# Side-chain changes in an antibody Fv modelled against a Streptomyces primase/polymerase domain protein

Target, a DNA primase/polymerase bifunctional N-terminal domain-containing protein from Streptomyces caatingaensis: MTRPLTYPTQDHPGARWLVSRTVHPRLVHEAWDMGCTAGIEVGHHFDIVHLSARAVEDGIVGVRTDEAIRSAFLTAGIAHGVIASRRRDSYTVLVPPGTARTWDAPDTTGTGADDPHRYLRAPHPRLREGPGAFWLLPVPLGDEHLADPALLRSLLVPPPPAPRRLKWGSPQPPARA

Starting Fv: VH: QVQLVQSGAEVKKPGSSVKVSCKASGGTISRYPVSWVRQAPGQGLEWMGWINVLERSKNYAQKFQGRVIITADESSNTAYMELNSLKSEDTAVYYCAKRVAGESDDPDDDDPRAMAIWGQGTMVTVSS VL: DIVLTQTPLSLPVSLGDQASISCRSSQSVVYEGGNTFLHWYLQKPGQSPKLLIYKVSNRASGVPDRFSGSGSGTDFTLKISRVEAEDLGVYFCSQLGEGNTFTFGAGTKLELK

Modelled complex:
């Protein structure tokens, strides 16, 4: 073994939770040491749901700051396990294992045990702001912190209706601006 | 744009210590690791170690373990490399270097783990 | 420990020549997880090193397309299709291993005949 058994992130409870959920803890720590996201296997200990940013942000009145988005999740009852993407075009939510099998919501994708290439791209647990991907809501400290799928679904804003496309004489409703 | 500015050249006697500073501007030292690399006159590059302030981690090359101390001060945005028990063979230019934030379209290619930004170098001469 | 062997150590050229520099590792440099963190740096006279190519074949920002990298496993090559005066200097390959430990090749000096 060319590296100490103890890692500096072991004093962070969320980092311990994440690292205990991979068969490659050394690779996770080495990615974090270099400022990278780390790959954590999904499907056994948790599933993930990828949300388009629109699905959350369209429900926010006013300026869509990180604080406003965080508050939207908190109000829905989701206090842990939300990652904002590097480009701020999506959120990744950690959910109980098995969630992906029954997940069906517009502009979202559940990923679980049955999916190829099933990895969470986890930023360092101490990253709580950009630039780059970060934990909008803190990493889980235990399985009880995984987001409830029903509460997550209740947060999502349906996509706006597509403009109606009519081939034969029917009036088309005005497009929403 | 991130820039690294190092402290000036030093002349040291054998057995003494040197502490070289590396101040960042245009970005924080705490987001990505800072590495230290040296180059003896007419010789190649030799990695000494790195520090990641955010993750509170560091690693040293085995050759320098016990003699090198790499630290950082977030308030001054400055990294430091201290080399103790200097010998004449420690005469070299000492560089700090770090990665830039890599903004790739590929989610799996978020960091090349390469040293894209280098300081100007600090000449340390050890002579009696 | 991984040793990177560069050949040649000195490469005299005329401007406009094609140049090819080899970096051979003592064992595979494919990192667990599939990445190959094999990089090339150029150090011009009197300057700090500059990143040229990362992860075998990717040009760093601002690097002209006359530079290309290739290779796999233990054998890697940097090519310059048409050498210009600004390309003169010392080229180093590097790799990253376990614990994010870096090693460098000894360098190849590209110089005028």

The site centred on the target's helical stretch from Arg26 to Met34, the adjoining Gly35 and Cys36, and loops bearing Arg86, Arg87 and His124 to Pro131. Numbering is sequential along each chain. Binder residues are marked VH or VL, and unmarked residues belong to the target. All structures and binding effects were computed, not measured. Each trial modified the working design, the best obtained up to that point.

## Trial 1: VL N100I

VL Asn100, in CDR-L3, hydrogen-bonded to the Glu30 backbone and lay against Met34. With isoleucine, predicted affinity worsened sharply. No reliable pose emerged, possibly because a branched, nonpolar side chain fitted poorly beside the helix backbone.

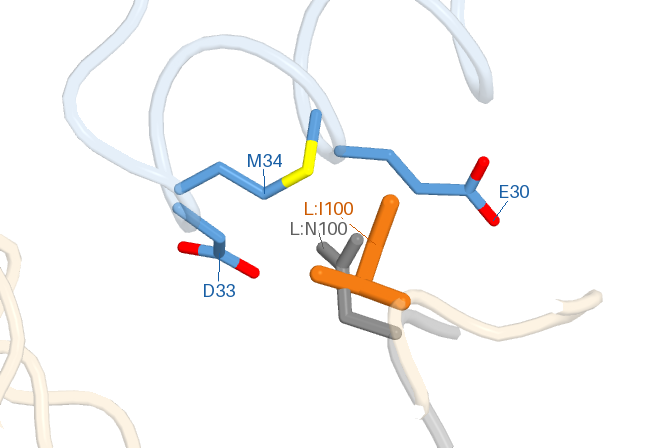
VL N100I beside Glu30, Asp33 and Met34, with the old side chain gray, the new one orange and target residues blue. Here and below, any dashes link polar atoms that lie close in one sampled model; the description keeps to bonds found in a majority of the models.

## Trial 2: VL E32L

VL Glu32, in CDR-L1, rested on Leu27. The modelled interaction of the leucine variant kept the strength of the working design. Leucine preserved the Leu27 contact, and its greater hydrophobicity brought no evident benefit. The change was not retained.

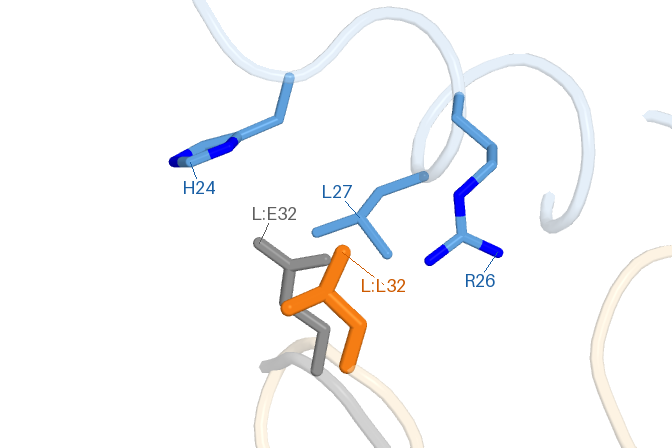
VL E32L with His24, Arg26 and Leu27.

## Trial 3: VH P33Y

VH Pro33, in CDR-H1, sat against Met34. Carrying tyrosine, the computed complex appeared far less stable than with the working design. The binder could not be placed with confidence, suggesting that the large ring lacked room or that proline's rigidity mattered.

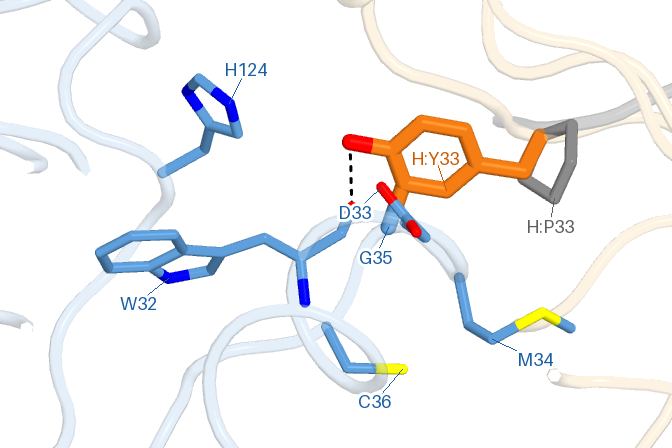
VH P33Y near target residues Trp32 to Cys36 and His124.

## Trial 4: VL F102G

VL Phe102, in CDR-L3, only grazed Met34. Glycine was predicted to impair binding severely and left the pose uncertain. So slight a contact did not explain the loss; the ring may have supported the neighbouring loops or the VH–VL junction.

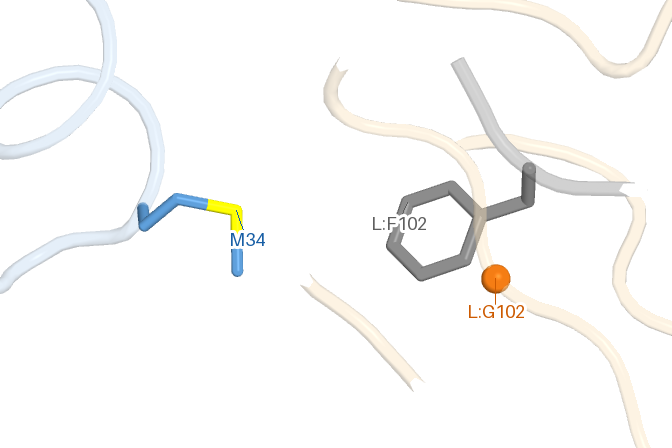
VL F102G and Met34.

## Trial 5: VH Y32F + R99F

VH Tyr32, in CDR-H1, contacted Gly35, while VH Arg99, in CDR-H3, hydrogen-bonded to the Met34 backbone. With both changed to phenylalanine, the binder was predicted to rank above the working design, and it took over that role.

VH Phe99 packed against Met34, whereas VH Phe32 had no persistent contact. The pose shifted, bringing VL Phe102 onto Met34, VH Pro33 onto Gly35 and VL Asn100 into a hydrogen bond with Asp33. Hydrogen bonds to Pro131, Arg86 and Thr37 were lost. A more hydrophobic enclosure for the methionine plausibly outweighed these losses, but neither change was tested alone.

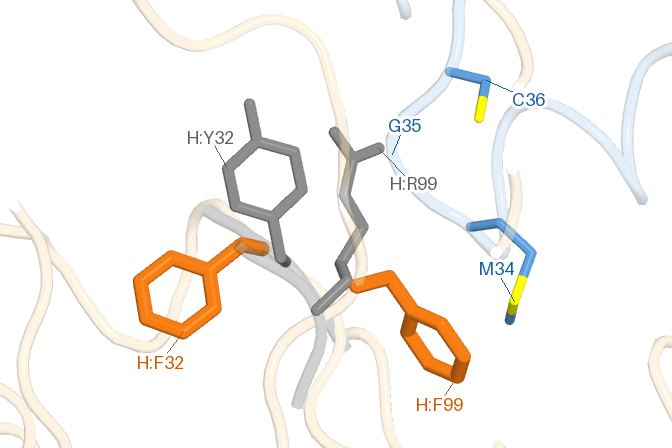
VH Y32F + R99F with Met34, Gly35 and Cys36.

## Trial 6: VL E32Y

In the current pose, VL Glu32 formed a salt bridge with Arg26 as well as touching Leu27. Following its change to tyrosine, predicted affinity decreased relative to the working design.

Tyrosine kept the Leu27 contact but lost the salt bridge. The VH Arg56–Asp11 salt bridge, the VL Asn100–Asp33 hydrogen bond and the VH Pro33–Gly35 contact also disappeared. Leucine had been tolerated before the Arg26 pairing formed, so either the lost charge or the larger ring could have been responsible.

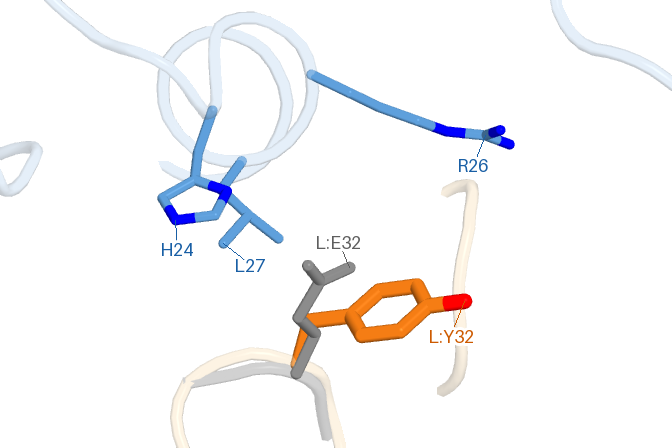
VL E32Y with His24, Arg26 and Leu27.

## Trial 7: VH R31L + R113F

VH Arg31, in CDR-H1, made a salt bridge with Glu129, and VH Arg113, in CDR-H3, lay against Ala31 and Met34. With leucine and phenylalanine in their respective places, computed affinity worsened greatly.

VH Leu31 touched Leu127 and Glu129 without the charge pairing, and VH Phe113 retained only Met34. Packing of VH Asp111 on Cys36 and VL Tyr31 on Leu27 was lost. The arginines may have supplied charge and flexible reach that the replacements lacked, although their separate contributions remained unknown.

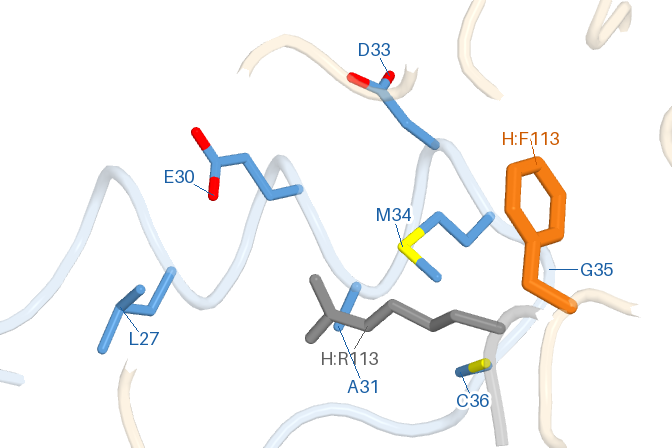
VH R113F with Leu27, Glu30, Ala31 and Asp33 to Cys36.

## Trial 8: VH E55T

VH Glu55, in CDR-H2, paired with Arg3, hydrogen-bonded to His29 and His124, and packed against Trp32, Asp33 and His124. Its carboxylate lay close to that of Asp33. The modelled interaction of the threonine variant gained considerable strength, and this became the working design.

Threonine gave up those polar bonds, kept the packing and hydrogen-bonded to Asp33. Replacing charge repulsion with a hydrogen bond probably drove the gain. The pose shifted again, restoring bonds from VH Arg31 to Pro131 and VH Ser104 to Arg86, and seating VH Phe32 on Gly35. The VH Pro33–Gly35, VH Asn52–Trp32 and VL Asn100–Asp33 contacts were lost.

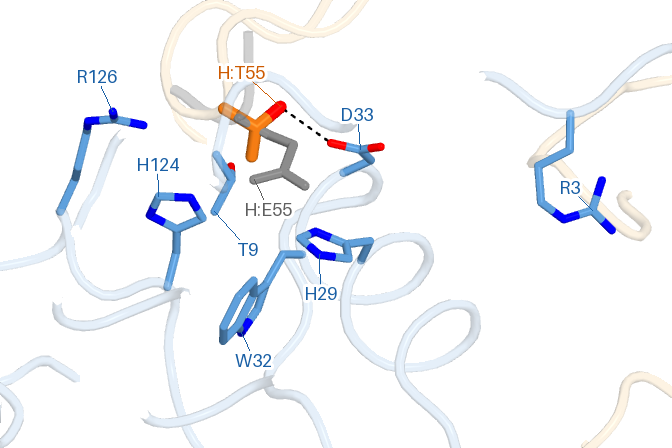
VH E55T among Arg3, His29, Trp32, Asp33 and His124.

## Trial 9: VL N100S

VL Asn100 hydrogen-bonded to the Glu30 backbone and contacted Glu30 and Met34. Carrying serine, the predicted complex appeared about as stable as before. Serine merely brushed those residues, while VL Leu96 moved onto Met34. The hydrogen bond thus seemed dispensable here, implying that isoleucine had earlier suffered from its shape or hydrophobicity. Asparagine was kept.

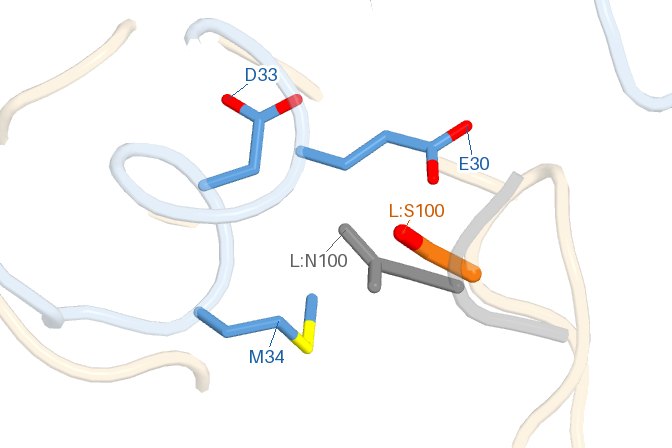
VL N100S beside Glu30, Asp33 and Met34.

## Trial 10: VH D110R

VH Asp110, in CDR-H3, formed a salt bridge with Arg86. Arginine had no clear effect on predicted binding and was not adopted. It placed like charges together, and the VH Ser104–Arg86 bond was lost, while VH Arg31 gained a hydrogen bond to the Glu129 backbone. Tolerance of charge reversal suggested that this salt bridge contributed little.

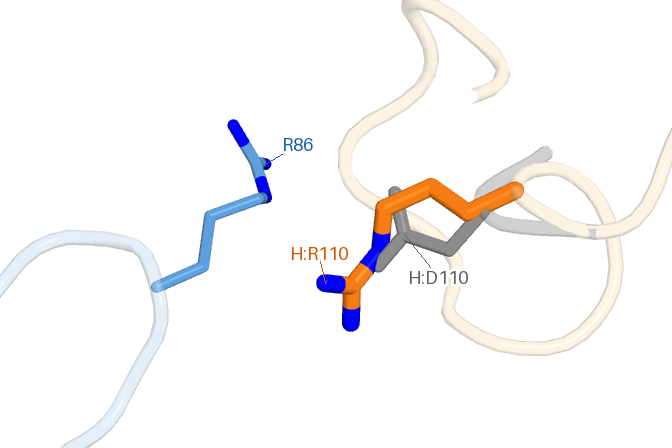
VH D110R and Arg86.

## Trial 11: VH N59R

VH Asn59, in CDR-H2, had no lasting target contact. With arginine, the binder was predicted to rank alongside the working design, which stayed unchanged. The longer side chain only skimmed Pro4 and Tyr7, apparently too lightly to help, and the VH Ser104–Arg86 bond was lost.

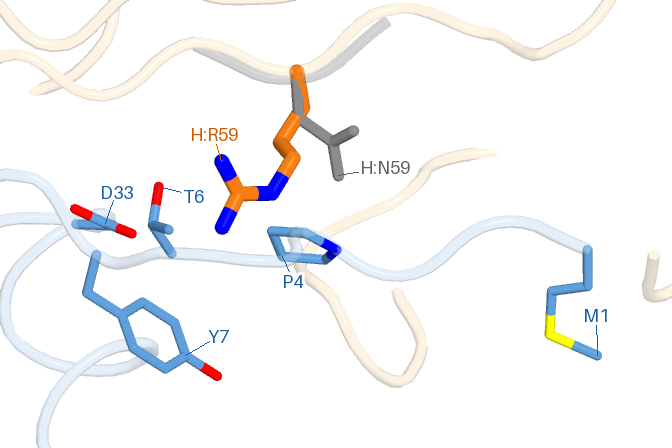
VH N59R near Pro4, Tyr7 and Asp33.

## Trial 12: VH D111M

VH Asp111, in CDR-H3, lay against Cys36. Following its change to methionine, computed affinity was maintained. Methionine kept that contact, VH Arg113 also reached Cys36, and the VH Thr55 backbone bonded to Thr9. The position seemed indifferent to charge, and the change was not carried forward.

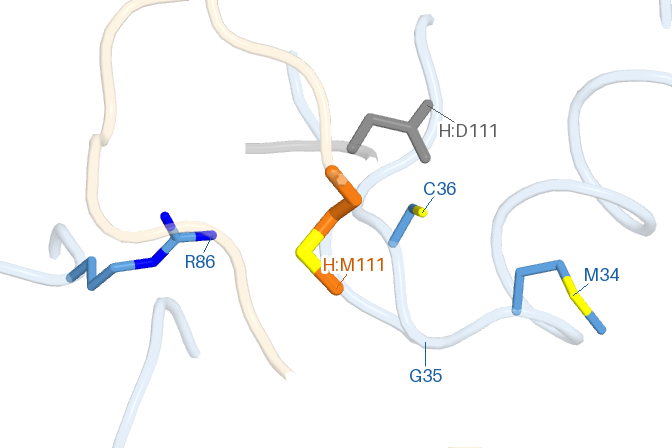
VH D111M with Met34, Gly35, Cys36 and Arg86.

## Trial 13: VH D105Q + D111V

In CDR-H3, VH Asp105 formed salt bridges with Arg86 and Arg87, and VH Asp111 touched Cys36. With glutamine and valine, respectively, predicted affinity was essentially unchanged, and neither was retained.

Neither new residue held a target contact, and the VH Ser104–Arg86 bond disappeared. VH Arg113 gained Cys36 and VL Leu96 gained Met34. Either this packing compensated or the acidic loop had contributed little.

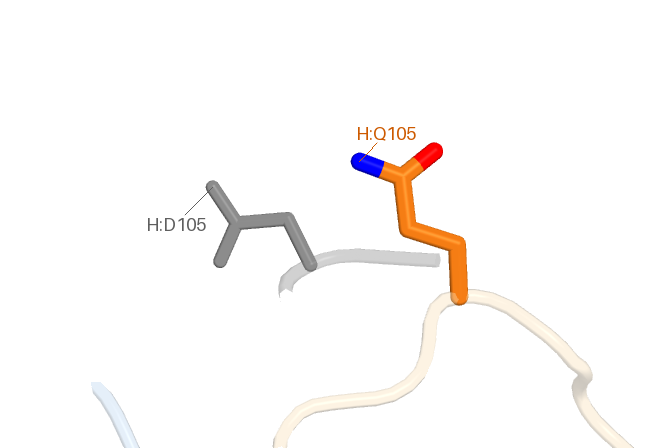
VH D105Q, with the old binder laid onto the new pose and no target residue close enough to draw.

## Trial 14: VL T101S

VL Thr101, in CDR-L3, did not consistently touch the target. The serine variant's modelled interaction kept the strength of the working design and was not adopted. Serine also stayed out of contact, which probably explained the result, although the VH Thr55 backbone gained a bond to Thr9.

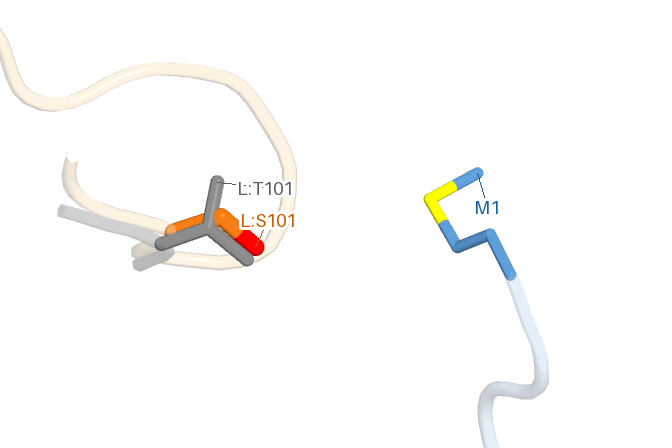
VL T101S and Met1.

## Trial 15: VH R56K

VH Arg56, in CDR-H2, lay against the like-charged Arg126. Carrying lysine, the computed complex appeared as stable as with the working design. Lysine formed a salt bridge with Asp11 but remained near Arg126, so any repulsion presumably persisted. Arginine was kept.

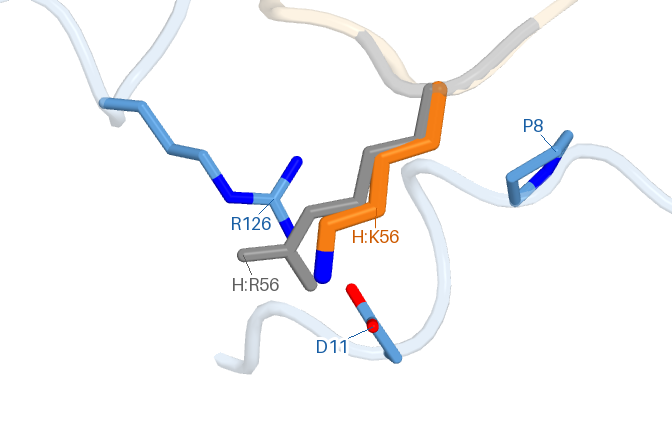
VH R56K with Pro8, Asp11 and Arg126.

## Final design

The best design carried VH Y32F + E55T + R99F. It was predicted to bind far better than the starting Fv, with a confidently modelled interface.

Final sequence: VH: QVQLVQSGAEVKKPGSSVKVSCKASGGTISRFPVSWVRQAPGQGLEWMGWINVLTRSKNYAQKFQGRVIITADESSNTAYMELNSLKSEDTAVYYCAKFVAGESDDPDDDDPRAMAIWGQGTMVTVSS VL: DIVLTQTPLSLPVSLGDQASISCRSSQSVVYEGGNTFLHWYLQKPGQSPKLLIYKVSNRASGVPDRFSGSGSGTDFTLKISRVEAEDLGVYFCSQLGEGNTFTFGAGTKLELK

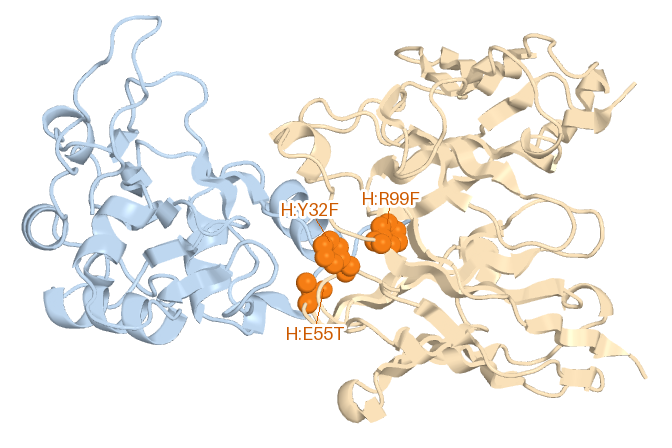
The final complex, with the target pale blue, the binder pale orange and side chains differing from the start as orange spheres.

## What the predictions favored

The predictions favored a close, largely hydrophobic enclosure of Met34 by VH Pro33, VH Trp50, VH Phe99 and VH Arg113, with VH Phe32 on Gly35. The phenylalanines were supported only as a pair. Beside Asp33, they favored small, neutral hydrogen-bonding side chains, notably VH Thr55, accompanied by VH Asn52 and VH Ser57.

Around this core, VH Leu54 covered His124, Arg126 and Leu127, VL Tyr31 engaged Leu27 and Glu30, and VL Glu32 and VL Glu98 paired with Arg26. VL position 100 accepted either small polar residue examined. The CDR-H3 salt bridges to Arg86 and Arg87 appeared expendable, and changes at VH 56, VH 59, VH 111 and VL 101 offered no predicted gain.

The models disfavored an acid at VH 55, tyrosine at VH 33 or VL 32, isoleucine at VL 100, removal of the VL Phe102 ring, and joint replacement of VH Arg31 and VH Arg113 with hydrophobic residues.